# Changing a nanobody against a DUF7660 domain-containing protein

The target, a bacterial DUF7660 domain-containing protein: MNPTLFELVNKVADETTFLNFLDALRKDKLANEEWANETIELFLDAAVEWGTASTNGLPYYEKPDNPWRRCAQILYMGKVYE

The starting nanobody, numbered sequentially along its chain: QVQLVESGGGLVQAGGSLRLSCAASGRSISTYTIGWFRQAQGKEREFVATIILRSGSTYYTNSVKGRFTISRDDATNTVYLQMNSLKPEDTAIYYCAATRVSNREVLSYAWVYDYWGQGTQVTVSS

Backbone model:
């Protein structure tokens, strides 16, 4: 059974699990999964937008203390945040 | 900025119906996703239903499927939650929330929503 990207992002805790997530994100794009942001520029813009908006948390989002997980969350939002 | 205000809550007997409104102001919500969450006293907030307004796609948690229906009125920038066949376990404060995320798989998680209303109480008596 293969975990979803969202499940993987929540399991990121160190460099190894971060690289595993990054590889899964790459494979997700190659498989032509539905992405909100189809170019690298749009992907990075979404990641920056969400990352900036959530720097102090959101009403029900607590920014993790773990920087690997935080970075993984930002990259995930590059896929899904418009 | 988007501001959300819920209304339509109240006291109703089991088996009854209520329609909640989520009125948005500040900007059109036509490109947003609107989610409904609820929180019973002493419990964690839980996902109820969501509508991706750009596509019209809806998704419901299993316990409300067939009883609750999301609809929209673009002219008034409002989303509705029609709640039929209400049960005492539906008693909660109901919140609407908005996000720019449209990936269905994550829309049940409160943390992906940027804007939240203050909630409206629904009480279902047995």
């Amino acid at each position: 059974m293969n975990p979803t990207l969202f499940e993987l992002v929540n399991k990121v805790a160190d460099e190894t699990t971060f690289l595993n997530f990054l590889d899964a994100l790459r494979k997700d794009k190659l498989a032509n999964e539905e992405w909100a942001n189809e170019t690298i520029e749009l992907f990075l813009d979404a990641a920056v937008e969400w990352g900036t908006a959530s720097t102090n948390g959101l009403p029900y989002y607590e920014k993790p203390d773990n920087p690997w997980r935080r970075c993984a969350q930002i990259l995930y939002m590059g896929k899904v945040y418009e | 900025q988007v501001q959300l205000v819920e209304s339509g809550g109240g006291l109703v007997q089991a088996g009854g119906s209520l329609r909640l409104s989520c009125a948005a102001s500040g900007r059109s919500i036509s490109t947003y996703t609107i989610g409904w969450f609820r929180q019973a006293q002493g419990k964690e907030r839980e996902f109820v239903a969501t509508i991706i307004l750009r596509s019209g796609s809806t998704y419901y948690t299993n316990s409300v499927k067939g009883r609750f229906t999301i609809s929209r009125d673009d002219a008034t920038n409002t989303v509705y939650l029609q709640m039929n066949s209400l049960k005492p376990e539906d008693t909660a404060i109901y919140y609407c929330a908005a996000t720019r995320v449209s990936n269905r798989e994550v829309l049940s998680y409160a943390w992906v929503y940027d804007y939240w209303g203050q909630g409206t109480q629904v009480t279902v008596s047995s």

No experiment backs the structures or binding outcomes below; all are computed predictions.

Variant 1. Serine in place of the binder's Arg54 (CDR2) and methionine in place of Val112 (CDR3) gave a better predicted binder, which became the parent sequence. Ser54 gave up a salt bridge to the target's Glu82. Where valine had touched only the target's Met77, the longer methionine also reached Phe6, perhaps compensating.

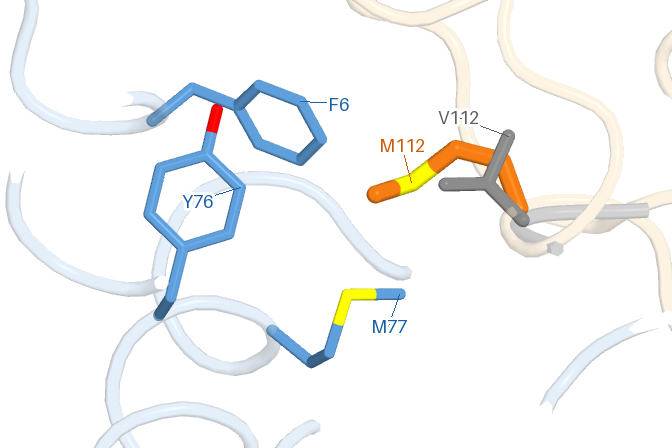
Methionine in place of Val112 near the target's Phe6, Tyr76 and Met77, with the old side chain gray, the new one orange and target residues blue. The close-ups each come from a single predicted structure, whose polar contacts are dashed; the text follows the consensus of the predictions, so the two can differ.

Variant 2. Three CDR3 changes, tyrosine in place of Val101, valine in place of Ser102 and glutamate in place of Ala110, were predicted to be very harmful. No reliable complex emerged. The original residues had met the target's Val80 and Tyr81, Glu82, and Tyr60, respectively, so crowding or the loss of serine's hydrogen bond may have contributed.

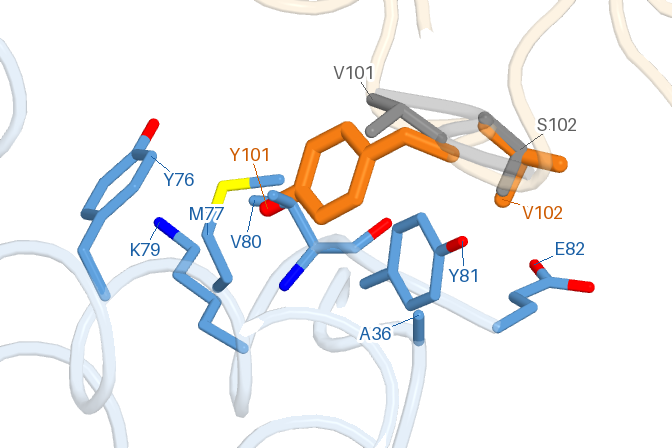
Tyrosine in place of Val101 and valine in place of Ser102, overlaid on the parent's pose near target residues including Val80, Tyr81 and Glu82.

Variant 3. Valine in place of Met112 made a poorer predicted binder, so methionine stayed. The shorter side chain kept the target's Met77 but lost Phe6, suggesting that methionine's reach helped in this parent.

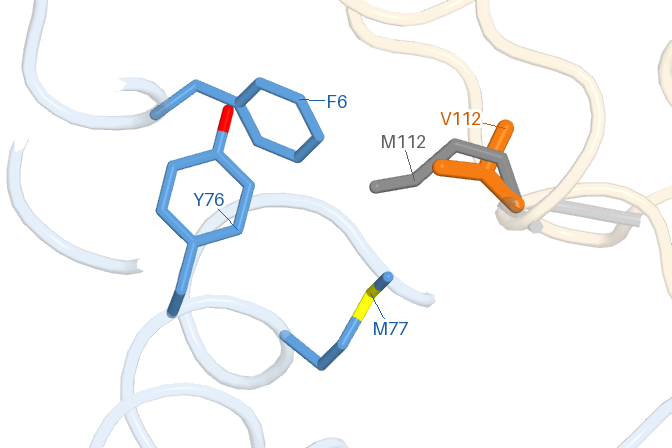
Valine in place of Met112 near the target's Phe6, Tyr76 and Met77.

Variant 4. With leucine in place of Arg100, phenylalanine in place of Val101 and arginine in place of Asp114, all in CDR3, the nanobody was a far poorer predicted binder. Its position became uncertain. Arg100 had formed a salt bridge with the target's Glu49 and lain against Tyr81 and Glu82, while Asp114 had hydrogen-bonded to Tyr81. Leucine could not supply that salt bridge, and position 114 had its charge reversed.

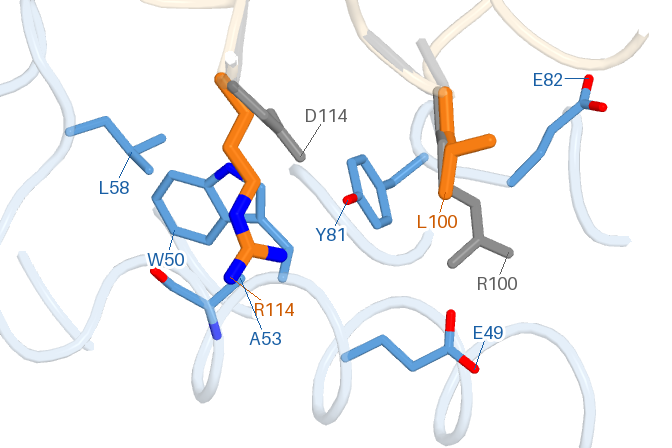
Leucine in place of Arg100 and arginine in place of Asp114, overlaid on the parent's pose near target residues including Glu49 and Tyr81.

Variant 5. Phenylalanine in place of Arg100, asparagine in place of Trp111 and leucine in place of Met112 were together predicted to be severely harmful. No dependable pose was found. Besides arginine's charge, the binder lost a large ring that had rested against the target's Phe6, Trp50 and Tyr61, an aromatic surface probably ill suited to small, polar asparagine.

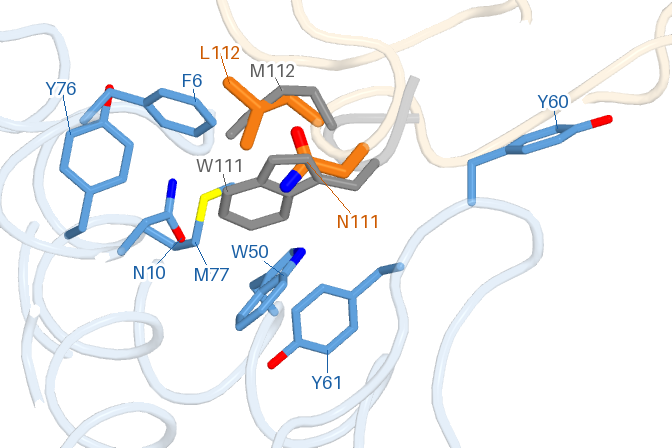
Asparagine in place of Trp111 and leucine in place of Met112 near target residues including Phe6, Trp50 and Met77.

Variant 6. Threonine in place of Val101 was predicted to be harmful. Contact with the target's Val80 survived, but that with Tyr81 disappeared. Threonine resembles valine with a hydroxyl replacing one methyl, so the lost nonpolar contact may have been the cost in this parent.

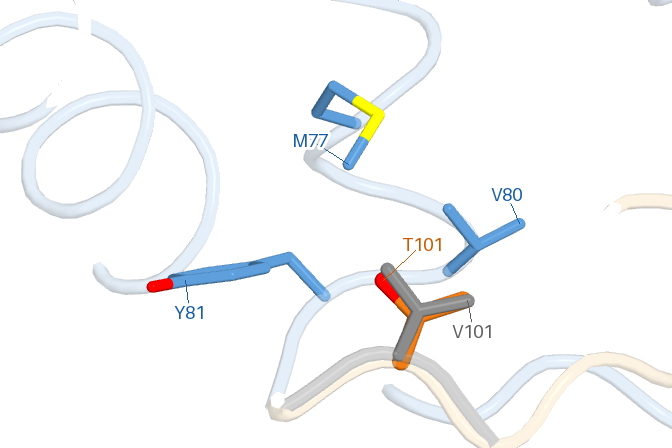
Threonine in place of Val101 near the target's Met77, Val80 and Tyr81.

Variant 7. Proline in place of Arg100, with alanine in place of Tyr113 in the same loop, yielded a much poorer predicted binder. The complex could not be modelled reliably. Tyr113 had only grazed the target's Leu58, whereas Arg100 had bonded to Glu49 through its side chain and Glu82 through its backbone. Proline lacks both the charge and a backbone NH, making it the likelier cause.

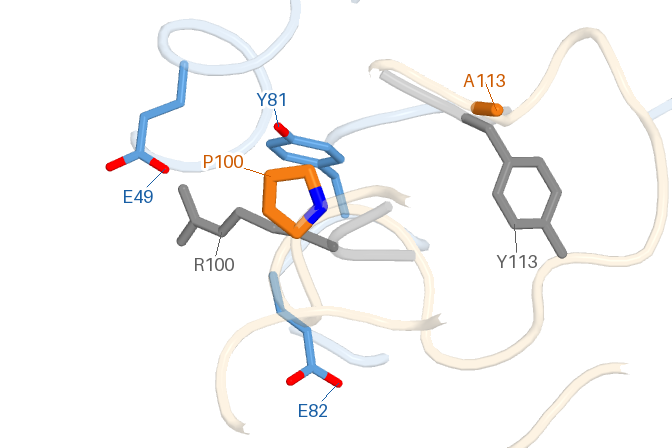
Proline in place of Arg100 and alanine in place of Tyr113, overlaid on the parent's pose with the target's Glu49, Tyr81 and Glu82.

Variant 8. Threonine in place of Ser28 (CDR1), leucine in place of Asn103 and threonine in place of Val106 (both CDR3) were predicted to be helpful, and all were carried forward. Asn103 had touched only the target's Val80, but leucine also reached Glu34, Trp35, Ala36 and Lys79. Thr106 kept valine's contacts with Phe6 and Tyr76, and position 28 stayed clear of the target. The binder's Glu105 also gained a hydrogen bond to Tyr76. Leucine's wider nonpolar contact was a plausible explanation, though no change was tested alone.

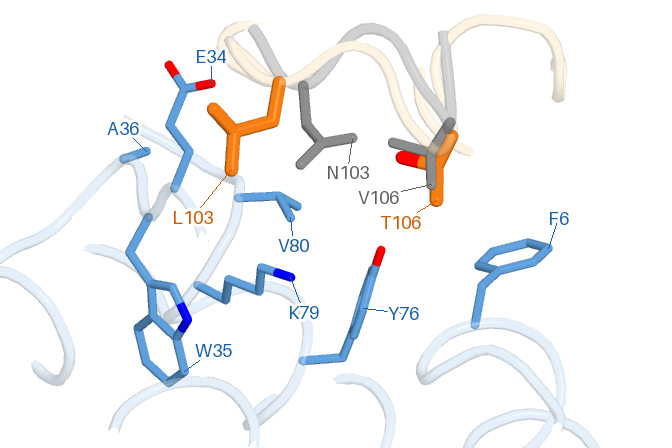
Leucine in place of Asn103 and threonine in place of Val106 near target residues including Phe6, Trp35, Tyr76 and Val80.

Variant 9. Valine in place of Met112, in this new background, produced a better predicted binder and the next parent sequence. The pose shifted, and valine now touched both Phe6 and Met77 of the target while its backbone hydrogen-bonded to Trp50. The binder's Val101 gained contacts with Met77 and Tyr81, and Trp111 with Val9, although Arg45 and Ser102 lost hydrogen bonds. The contrast with variant 3 suggested that the best size here depended on how the loop sat.

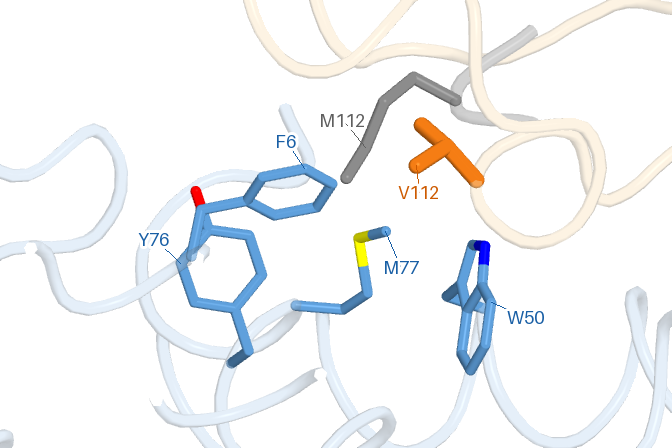
Valine in place of Met112 near the target's Phe6, Trp50, Tyr76 and Met77.

Variant 10. Asparagine in place of Arg100, methionine in place of Tyr109 and glycine in place of Ala110 were predicted to be strongly harmful, leaving no trustworthy pose. Short, neutral asparagine could not reproduce the salt bridge to the target's Glu49. Methionine removed a ring that had leaned on Phe6, and glycine may have loosened CDR3.

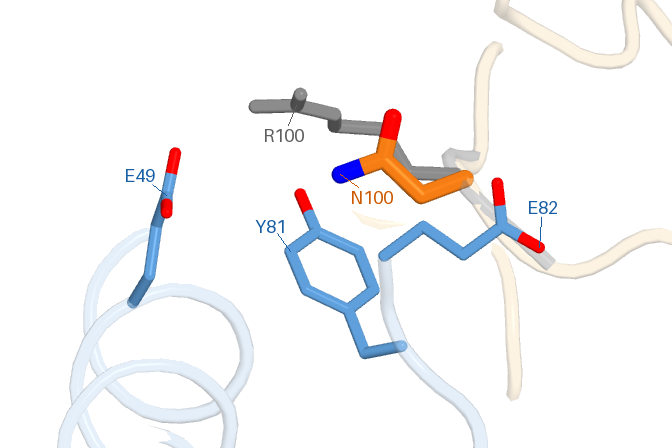
Asparagine in place of Arg100, overlaid on the parent's pose near the target's Glu49, Tyr81 and Glu82.

Variant 11. Histidine in place of Val112 was enough to make a far poorer predicted binder. No convincing complex was obtained. Valine and methionine had both fitted against the target's Phe6 and Met77, so a rigid, polar ring probably mismatched this hydrophobic spot.

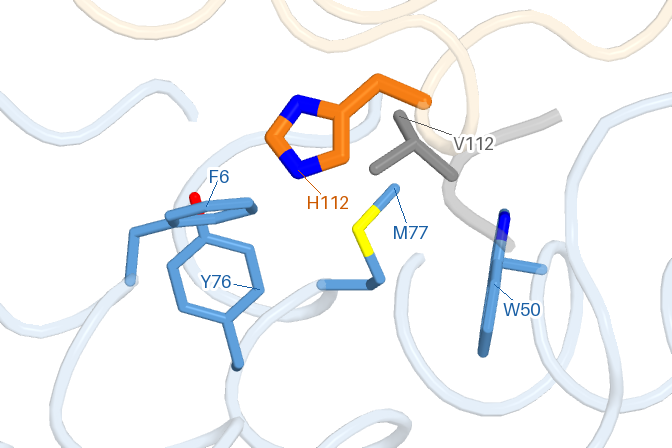
Histidine in place of Val112 near the target's Phe6, Trp50, Tyr76 and Met77.

Variant 12. Isoleucine in place of Arg100 and phenylalanine in place of Val101 were predicted to do great harm. The binder had no clear placement. Isoleucine offered the target's Glu49 no charge, and phenylalanine may have been too large for valine's niche among Met77, Val80 and Tyr81.

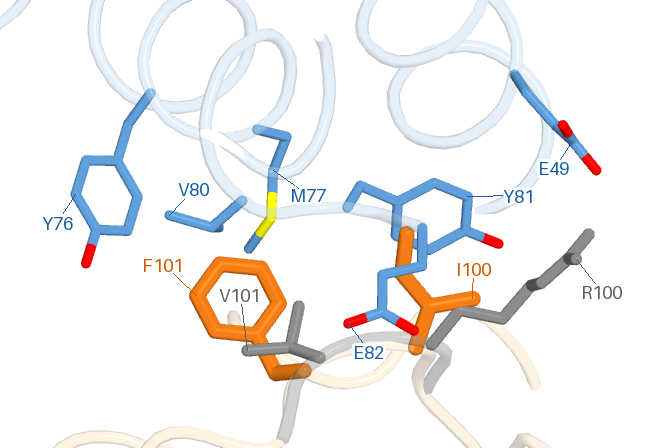
Isoleucine in place of Arg100 and phenylalanine in place of Val101, overlaid on the parent's pose near target residues including Glu49, Met77, Val80 and Tyr81.

Variant 13. Arginine in place of the binder's Ser54 was predicted to be harmless but no help, and serine stayed. The salt bridge to the target's Glu82 returned, yet apparently added little, as often happens when charges must trade water for each other.

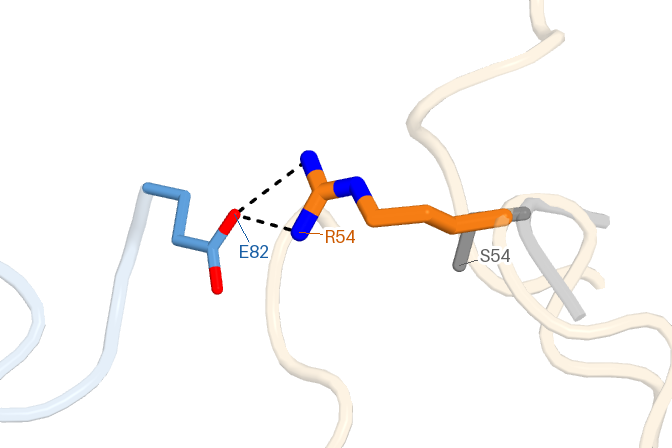
Arginine in place of Ser54 near the target's Glu82.

Variant 14. Arginine in place of the binder's Ser54 plus threonine in place of Val101 left predicted binding about level, and neither was kept. Arginine again paired with the target's Glu82. Threonine lost Met77 and Tyr81 but still touched Val80 and hydrogen-bonded to its backbone. That bond, absent in variant 6, may have offset the loss.

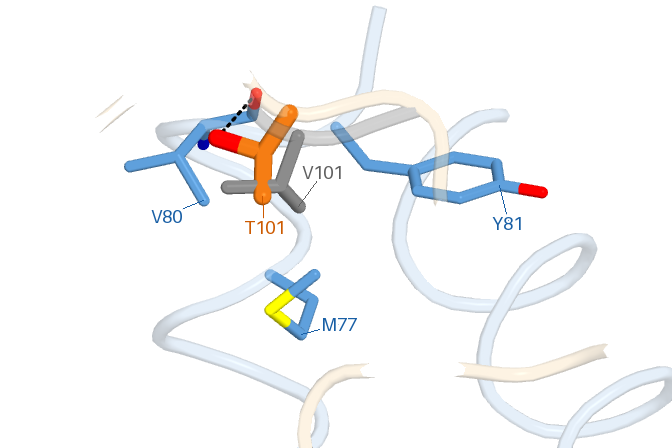
Threonine in place of Val101 near the target's Met77, Val80 and Tyr81.

Variant 15. A much poorer predicted binder resulted from histidine in place of Arg100, phenylalanine in place of Leu103 and aspartate in place of Glu105. Its pose was unreliable. Leu103 had by now contacted only the target's Val80, and Glu105 had just brushed Phe6. Histidine, shorter than arginine and mostly uncharged, was probably a weak partner for Glu49.

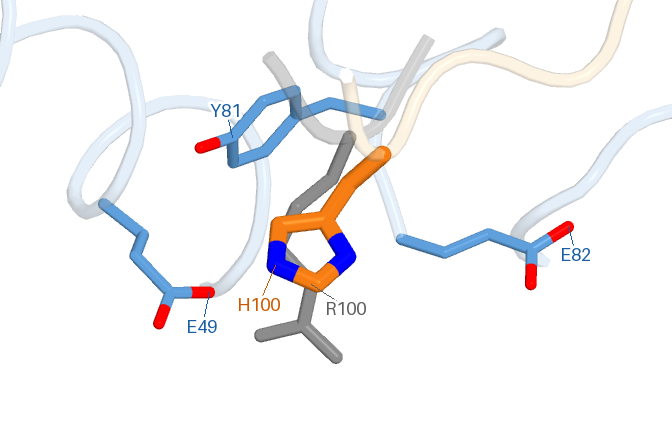
Histidine in place of Arg100 near the target's Glu49, Tyr81 and Glu82.

Variant 16. Glutamate in place of Thr99, tryptophan in place of Ser102 and lysine in place of Ala110, all in CDR3, were predicted to be highly harmful. No credible pose remained. The original residues had only skimmed the target, near Tyr81, Glu82 and Tyr61, so lost contacts did not explain the outcome. Added bulk or charge may have disturbed the loop.

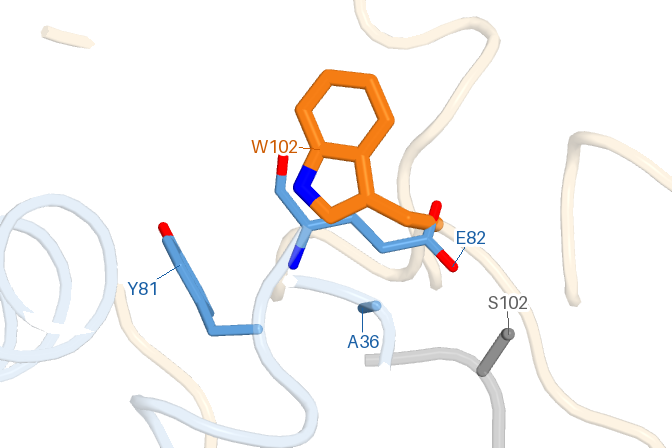
Tryptophan in place of Ser102, overlaid on the parent's pose near the target's Ala36, Tyr81 and Glu82.

The best design was variant 9, a far better predicted binder than the start, with a confidently modelled interface. It differed from the start by Thr28, Ser54, Leu103 and Thr106.

Its sequence: QVQLVESGGGLVQAGGSLRLSCAASGRTISTYTIGWFRQAQGKEREFVATIILSSGSTYYTNSVKGRFTISRDDATNTVYLQMNSLKPEDTAIYYCAATRVSLRETLSYAWVYDYWGQGTQVTVSS

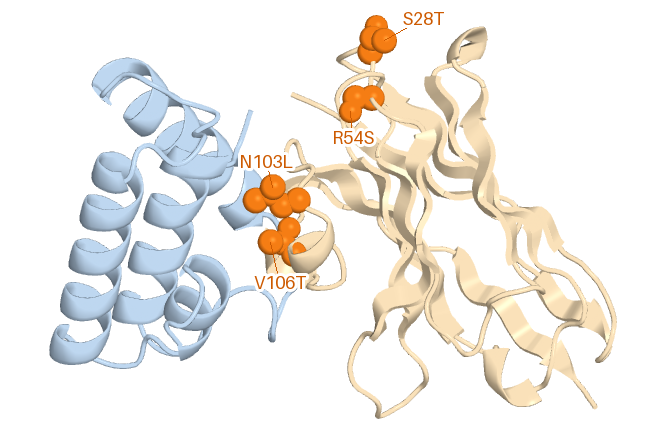
The final complex, with the target pale blue, the binder pale orange and side chains that differ from the start as orange spheres.

The predictions favored an interface carried by CDR3. At binder position 100 they favored arginine, pairing with the target's Glu49 and lying against Tyr81 and Glu82. Every variant that replaced it fared far worse, although each carried other changes too. The target's hydrophobic surface around Phe6, Trp50 and Met77 was best served by the binder's aromatic Tyr109 and Trp111, with a nonpolar residue at 112: valine in the final pose, methionine in the earlier one. The best design also set compact Val101 and nonpolar Leu103 against the target's Val80, and Asp114 within hydrogen-bonding reach of Tyr81. A salt bridge from binder position 54 was dispensable. The predictions argued against histidine at 112 and, less certainly because the changes came in groups, against large rings at 101 or 102 and charges at 110.